# A Helical Minibinder for a Halobacterial Output Domain Protein

The target is a Halobacterial output domain-containing protein from Halobacteria; the sequence shown may be one domain of it.

Target sequence: MTTDETPVHHGTLPEPTNLRDTLERAGIEHLDVDEERIVVIYQQAILMVTATDGQVTATQELEIELWEAAPHSTASDPESVLTSFTDELAAATGTPR

Starting binder sequence, the first current lead: SRRREELLRIMLRLIDKLIEIIENGEKIDKELIKYIIYSIVNKFVRAVGPEYSEELVEELKDYFEEKVDEAESYEDMAEVLKELKKVIEEFLQ

This is the structural model for those sequences.
């Protein structure tokens, strides 16, 4: 049975992307876990980002799970944080809008 | 339980990575390390809660949160991480 309390967002980038380089370029704090996963600190939330079609150095398809919501002083909608992160990441992929 | 085991093993990999960063002398913000440790503790407690009493779960949480709060040096934080790793590994056994 699936749980509805743990939001997972599926993101597609406009082109195959070095996610690590993109996060660095965007100034988004992150820690490499392994070849397929990066922990990201975004708006005081902790996100687990998984490259589902390759490695973090060359991926176009991501799963983004909210591991920890921002602290109480900045409570926010989990889905909006995930969407905001995905949009910012896509903008940083070298195709600015 | 299979999902839980996978989650706990990802936590162990993250803990190992943080210990490695500290031991290699890489500069990472101490408050960021503490925040990640808090997050791992909270997620671990939620994952194992069905197996433990509410009282034990709260004691584990309070214990580690206090250890993180008291940690001042990178070495202190590495000690907390190693202790947390041990608890998670024991649960997996």
């Amino acid at each position: 049975m699936t749980t509805d309390e743990t939001p997972v967002h599926h993101g597609t980038l406009p082109e195959p992307t070095n996610l690590r380089d993109t996060l660095e370029r965007a100034g988004i704090e992150h820690l490499d876990v392994d070849e397929e996963r990066i922990v990201v600190i975004y708006q005081q939330a902790i996100l687990m980002v998984t490259a589902t079609d390759g490695q973090v150095t060359a991926t176009q398809e991501l799963e983004i799970e909210l591991w920890e919501a921002a602290p109480h002083s900045t409570a926010s909608d989990p889905e909006s944080v995930l969407t905001s992160f995905t949009d910012e990441l896509a903008a940083a992929t070298g195709t600015p809008r | 339980s299979r999902r839980r085991e996978e989650l706990l093993r990802i936590m162990l990999r993250l803990i190992d990575k943080l210990i490695e960063i500290i031991e290699n002398g890489e500069k990472i913000d101490k408050e960021l390390i503490k925040y990640i440790i808090y997050s791992i503790v909270n997620k671990f407690v939620r994952a194992v809660g069905p197996e433990y009493s509410e009282e034990l779960v709260e004691e584990l949480k309070d214990y580690f949160e206090e250890k993180v709060d008291e940690a001042e040096s990178y070495e202190d934080m590495a000690e907390v991480l190693k202790e947390l790793k041990k608890v998670i590994e024991e649960f997996l056994q």

Every structure and every effect on binding described here is computed, taken from a structure prediction model's assessment of the interface, and none of it is measured.

## Helix 1

Step 1 replaces Lys17, in the binder's helix 1, with glutamine. With K17Q, binding is predicted to hold steady, and the current lead stays as it is. The swap trades a positive charge for a neutral polar group. The model does not settle on a placement for either version, so there are no dependable contacts to explain the result.

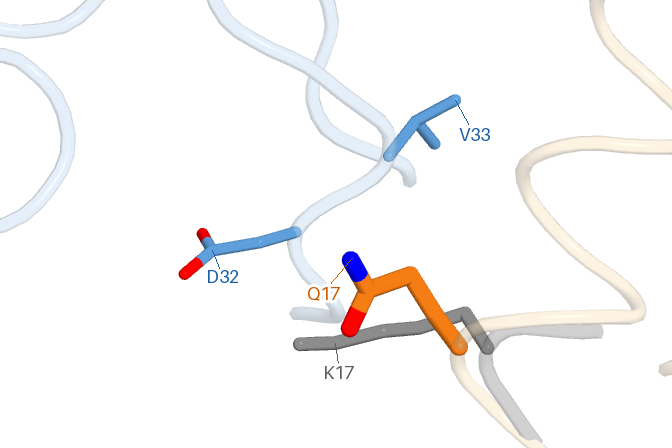
K17Q in close-up, with the old side chain in gray, the new one in orange and target residues Asp32 and Val33 in blue. These views use one predicted model apiece and draw its polar contacts as dashes; a bond that most other predictions lack is treated as absent in the text.

Step 2 turns to Leu7, near the start of helix 1, and makes it tyrosine. Logged: L7Y. Predicted affinity for the target: maintained, with no change of lead. Tyrosine adds an aromatic ring and a hydroxyl to a greasy position. The docking remains unresolved before and after, so what the ring would touch is unknown.

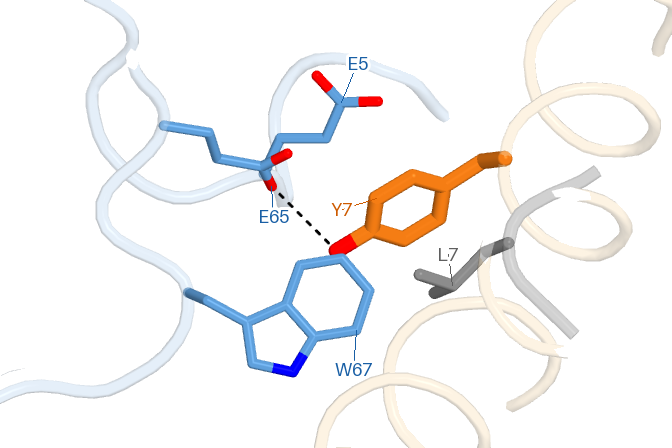
L7Y in close-up, with target residues Glu5, Glu65 and Trp67.

## Helix 1, the First Loop and Helix 2

Step 3 makes three swaps at once: R13E and K17L in helix 1, and I28A in the loop that follows. The predicted effect of the trio on binding is detrimental, so none is kept. R13E reverses a charge, K17L removes one, and I28A trims a greasy side chain. Reversing the charge at 13 may matter, but the three are not separated, and neither version has a reliable pose.

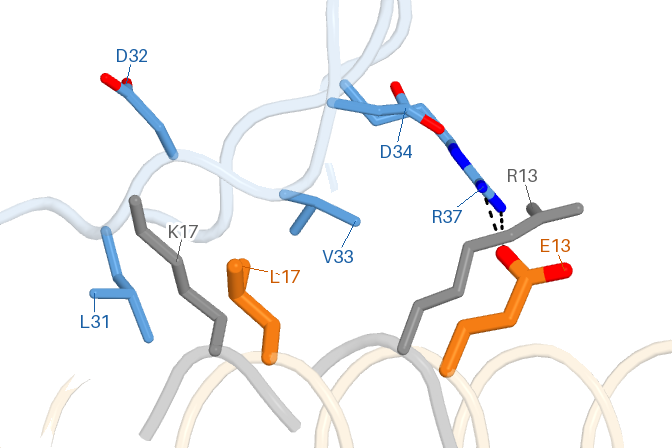
R13E and K17L in close-up, with target residues Leu31, Asp32, Val33, Asp34 and Arg37.

Step 4 combines R3Y and L14A in helix 1 with K43P in helix 2. Given these swaps, the variant is expected to fall short of the current lead, which carries on unchanged. Proline is a poor fit inside a helix, so K43P may disturb the binder's own fold. L14A also removes greasy bulk, and the trial cannot say which swap costs most.

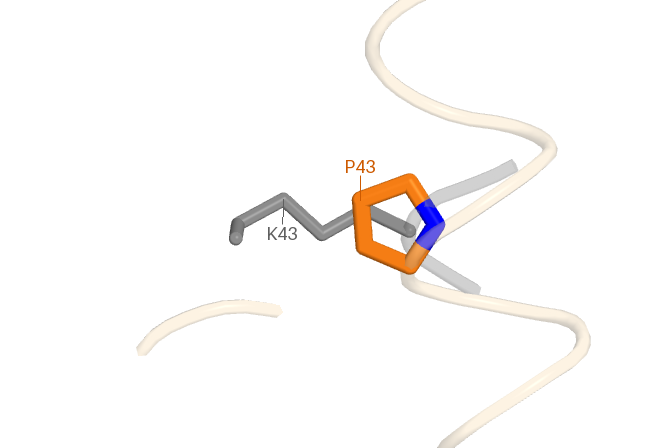
K43P in close-up, with the old binder laid onto the new pose and no target residue close enough to be drawn.

Step 5 tries K17V and L18E in helix 1 together with L32H in helix 2. The trio appears detrimental to binding in the prediction, and the lead is retained. Two greasy leucines become polar, one of them negatively charged. That loss of greasy surface may hurt, though without a settled pose it could act through the binder's fold as easily as through the target.

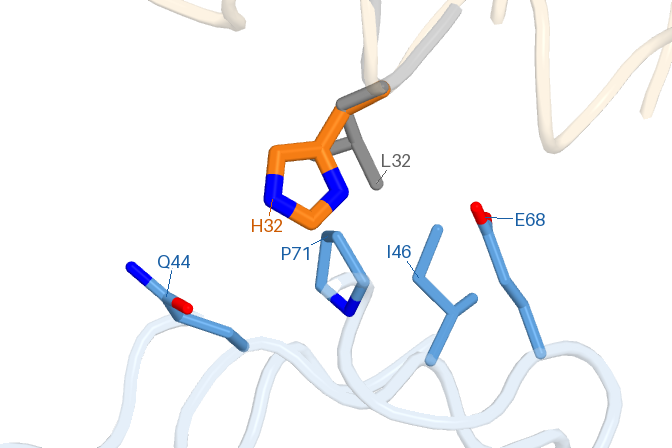
L32H in close-up, with the old binder laid onto the new pose and target residues Gln44, Ile46, Glu68 and Pro71.

Step 6 brings in I10W from helix 1, I28Y from the loop and K43M from helix 2. Against the target, this form is predicted to perform on a par with the current lead, which is kept. Two aromatic rings and a greasy methionine add plenty of surface, yet the model still finds no trustworthy placement. Nothing in the contacts shows whether the swaps are harmless or cancel out.

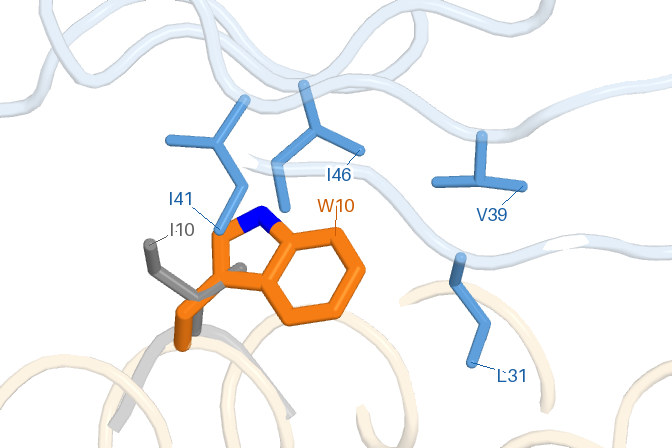
I10W in close-up, with the old binder laid onto the new pose and target residues Leu31, Val39, Ile41 and Ile46.

Step 7 repeats I10W, now beside M11F in helix 1 and Y35I in helix 2. With these three swaps, predicted binding holds steady, and the lead does not move. Aromatic character is added at 10 and 11 and removed at 35. The pose is again undecided, so the contacts give no reason for the tie.

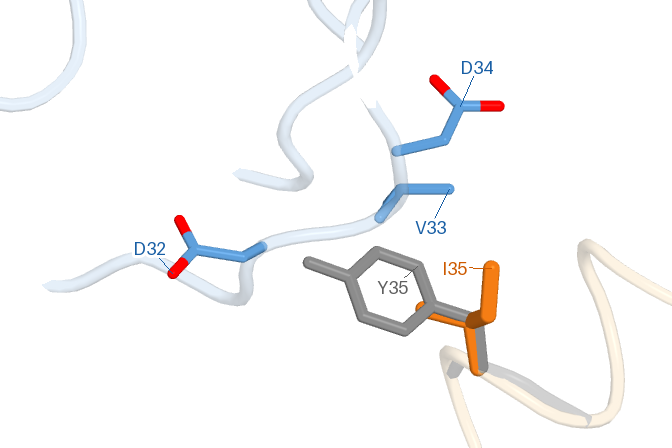
Y35I in close-up, with the old binder laid onto the new pose and target residues Asp32, Val33 and Asp34.

Step 8 returns to Leu7 alone and makes it tryptophan. Logged: L7W. Predicted affinity for the target: maintained, and the lead remains the same. Like the tyrosine of step 2, this larger aromatic group leaves the prediction where it was. Neither ring is enough to fix the binder in place.

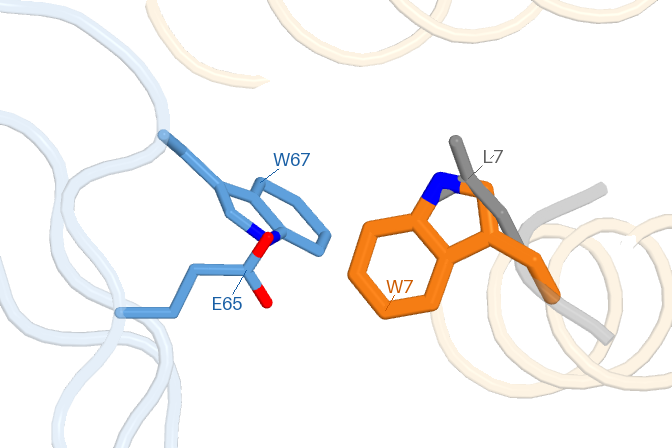
L7W in close-up, with target residues Glu65 and Trp67.

Step 9 exchanges Ile10 in helix 1 for methionine. The predicted effect of I10M on binding is neutral, and the swap is not carried forward. Both side chains are greasy, and methionine is the more flexible. So mild a change gives little reason to expect a shift, and no contacts can be read on either side.

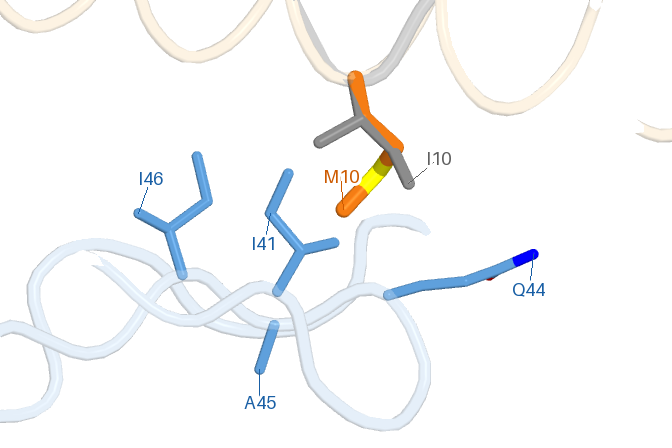
I10M in close-up, with the old binder laid onto the new pose and target residues Ile41, Gln44, Ala45 and Ile46.

Step 10 joins E26Y, in the loop, to L32S and K43Q in helix 2. Given the trio, the variant is expected to equal the current lead, which stands. At 32 a greasy side chain becomes a small polar one, and at 43 a charge gives way to a neutral amide. Where these groups would lie on the target is still unresolved.

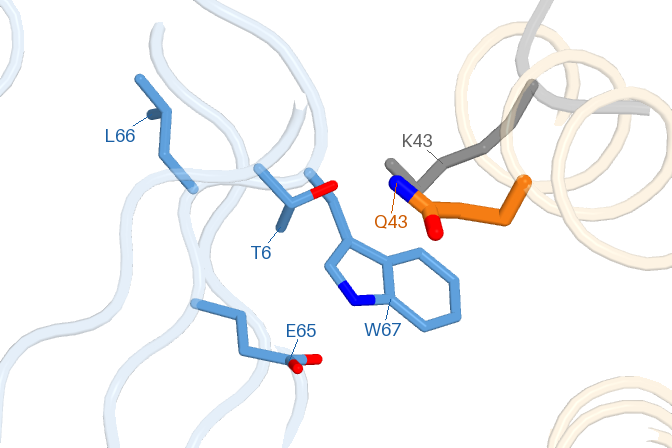
K43Q in close-up, from the variant with E26Y and L32S, with target residues Thr6, Glu65, Leu66 and Trp67.

Step 11 pairs L18Q in helix 1 with L32A and I36M in helix 2. The combination appears detrimental to predicted binding and is dropped. As in step 5, Leu18 turns polar and Leu32 is lost, which fits a need for greasy surface at one or both. Both steps mix several swaps, so that remains a suspicion.

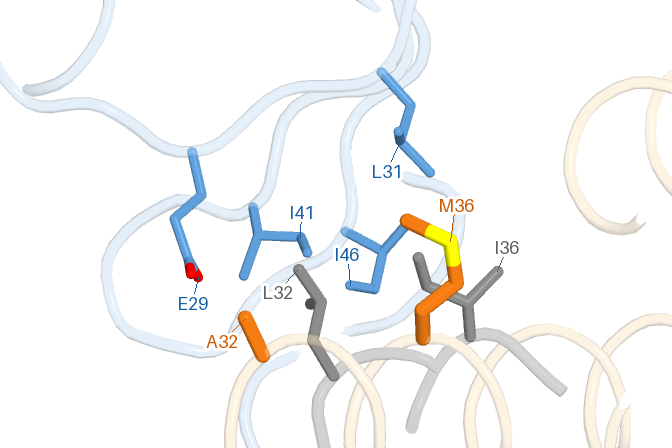
I36M and L32A in close-up, with target residues Glu29, Leu31, Ile41 and Ile46.

Step 12 keeps L32S and K43Q from step 10 but sets them beside I21V, near the end of helix 1, leaving Glu26 alone. Against the target, this form is predicted to perform far better than the current lead, and all three swaps are carried forward. The model now commits to a placement. The binder's Ser32 hydrogen-bonds to the target's Glu29 and rests against Ile41, while Gln43 hydrogen-bonds to Thr6 and lies along Trp67. Val21 makes only slight contact with Leu31. Polar groups at 32 and 43 plausibly suit these partners, but the same pair brings no gain beside E26Y, so the credit belongs to no single swap.

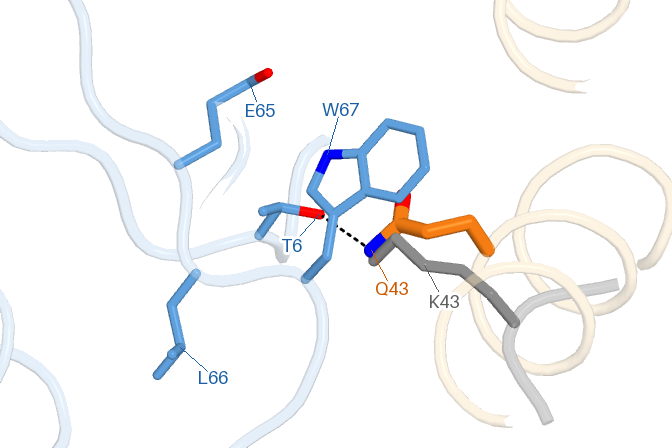
K43Q in close-up, from the variant with I21V and L32S, with target residues Thr6, Glu65, Leu66 and Trp67.

## The Middle of Helix 2

Step 13 takes Ser39, which sits against the target's Ile46, Trp67 and Glu68, and makes it isoleucine. With S39I, binding is predicted to weaken greatly, and serine stays in the lead. The settled placement disappears, and those three contacts go with it. Isoleucine is much bulkier than serine, so it is probably too large for this spot.

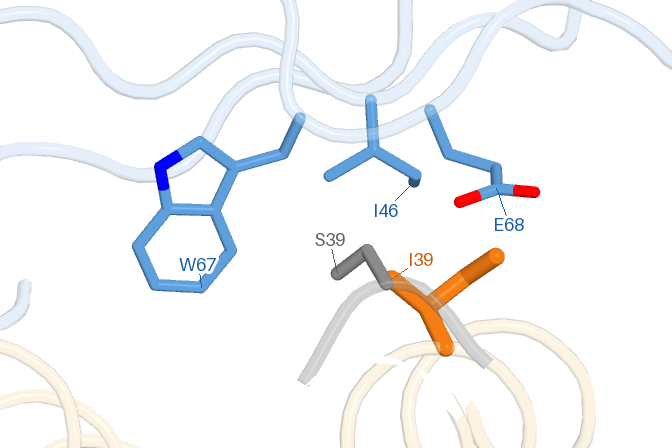
S39I in close-up, with target residues Ile46, Trp67 and Glu68.

Step 14 puts alanine at the same position. Logged: S39A. Predicted affinity for the target: improved, and alanine joins the lead. Ala39 touches the same Ile46, Trp67 and Glu68 as serine did, so its own contacts do not explain the gain. Elsewhere, the binder's Asp29 no longer sits close to the like-charged Glu29 of the target, and that relief may contribute.

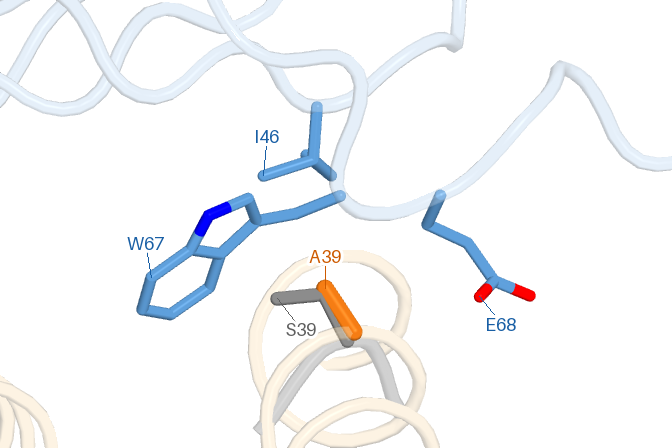
S39A in close-up, with target residues Ile46, Trp67 and Glu68.

## The Far End of Helix 2, and Back to Helix 1

Step 15 swaps Arg46, toward the end of helix 2, for lysine. The predicted effect of R46K on binding is neutral, and arginine is retained. Arg46 hydrogen-bonds to the backbone of the target's Asp4 and to Thr6; Lys46 has only loose contact with Asp4, Glu5 and Thr6. Since the positive charge survives, it may make up for the lost hydrogen bonds.

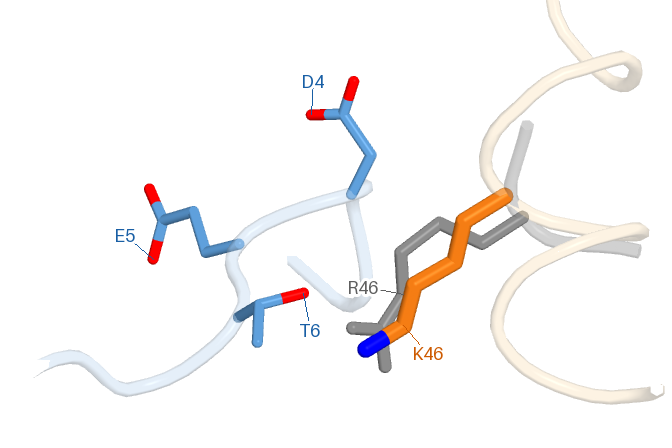
R46K in close-up, with target residues Asp4, Glu5 and Thr6.

Step 16 joins R13V in helix 1 to Y38M and R46N in helix 2. Given these swaps, the variant is expected to fall far short of the current lead, so all three are discarded. Arg13 forms a salt bridge with the target's Asp34, despite lying near the like-charged Arg37; Val13 rests on Val33 instead. Met38 keeps only a trace of Tyr38's contact with Glu68, Asn46 holds nothing steadily, and the binder's Leu14 loses its contact with Val33. Losing the salt bridge is a likely cost, but its share cannot be separated out.

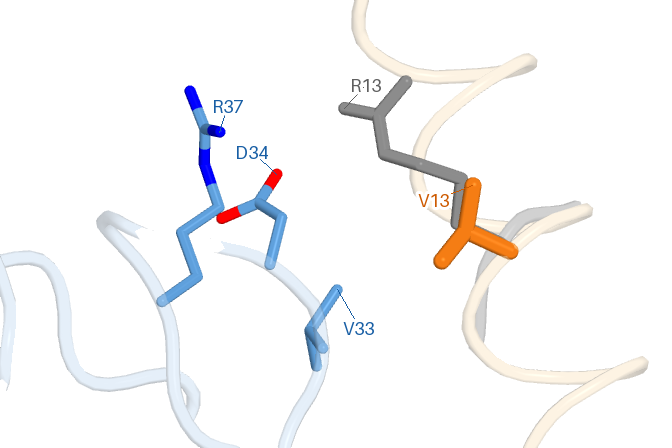
R13V in close-up, with target residues Val33, Asp34 and Arg37.

Step 17 changes Asn42 in helix 2 to serine. N42S appears inconsequential for binding in the prediction, and asparagine stays. Either side chain hydrogen-bonds to the target's Glu68, which probably explains the tie. The neighboring Gln43 also gains a hydrogen bond to the backbone of Trp67, with no visible benefit overall.

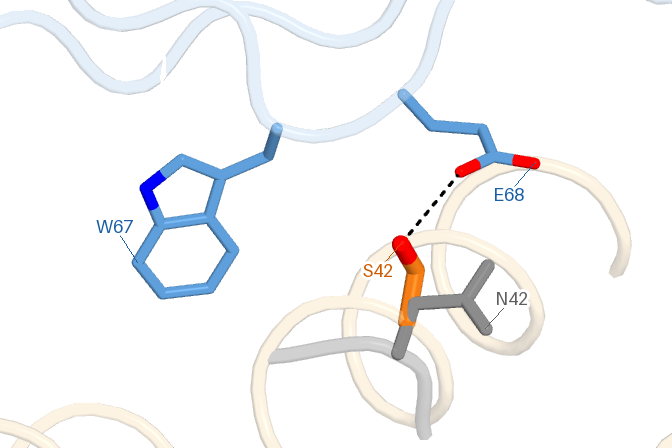
N42S in close-up, with target residues Trp67 and Glu68.

## Helix 3

Step 18 reverses a charge in helix 3, replacing Glu54 with lysine. Against the target, the E54K form is predicted to perform on a par with the current lead, and glutamate is kept. Neither side chain has a steady contact with the target, so even a full charge reversal has little to act on.

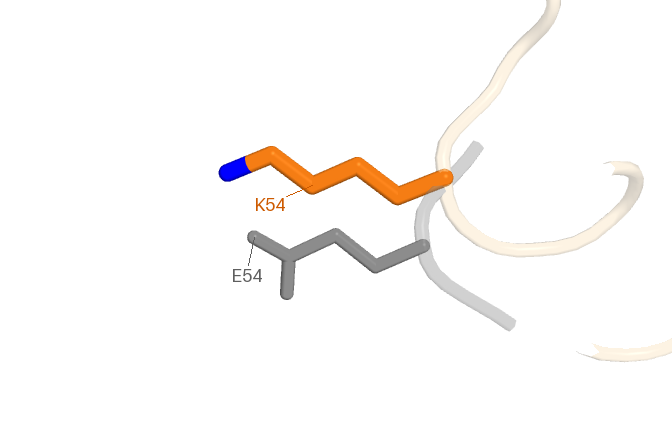
E54K in close-up, with no target residue close enough to be drawn.

## The Assembled Interface

The overall best is the lead from step 14, which carries I21V, L32S, S39A and K43Q. It is predicted to bind far better than the starting design.

Final binder sequence: SRRREELLRIMLRLIDKLIEVIENGEKIDKESIKYIIYAIVNQFVRAVGPEYSEELVEELKDYFEEKVDEAESYEDMAEVLKELKKVIEEFLQ

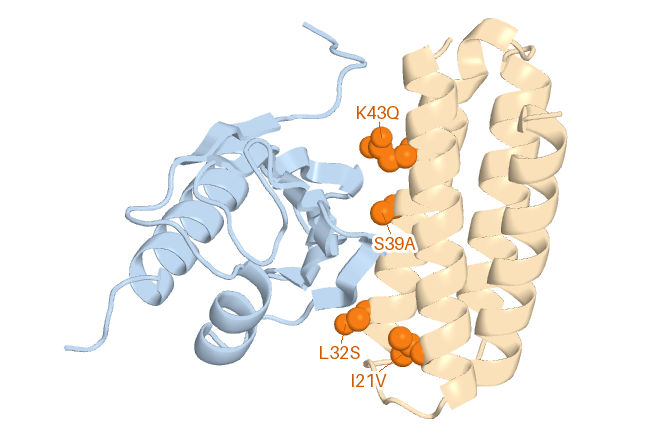
The whole final complex, with the target in pale blue, the binder in pale orange and the side chains that differ from the start as orange spheres.

## What This Target Wants from a Binder

The predictions favor two helices that share the work. On helix 1, greasy side chains face the target: Leu7 and Met11 on Trp67, Ile10 on Arg37, Leu14 on Val33 and Val39, and Leu18 on Leu31. Positions 7 and 10 tolerate other large greasy or aromatic groups, though those swaps were tried before the pose settled. Polar swaps at 18 appear only in losing combinations, so they are best avoided, with some doubt. Arg13 pairs with Asp34, and both attempts to remove its positive charge fail in company with other swaps.

On helix 2, Tyr35 and Ile36 cover the greasy patch around Ile46. Position 39 gives the clearest lesson: keep it small, since alanine beats serine and isoleucine is predicted to be very costly. Around it, polar groups suit polar partners: Ser32 with Glu29, Asn42 or serine with Glu68, and Gln43 with Thr6. The benefit at 32 and 43 is never isolated. Position 46 accepts arginine or lysine, while asparagine there is seen only in a losing trio.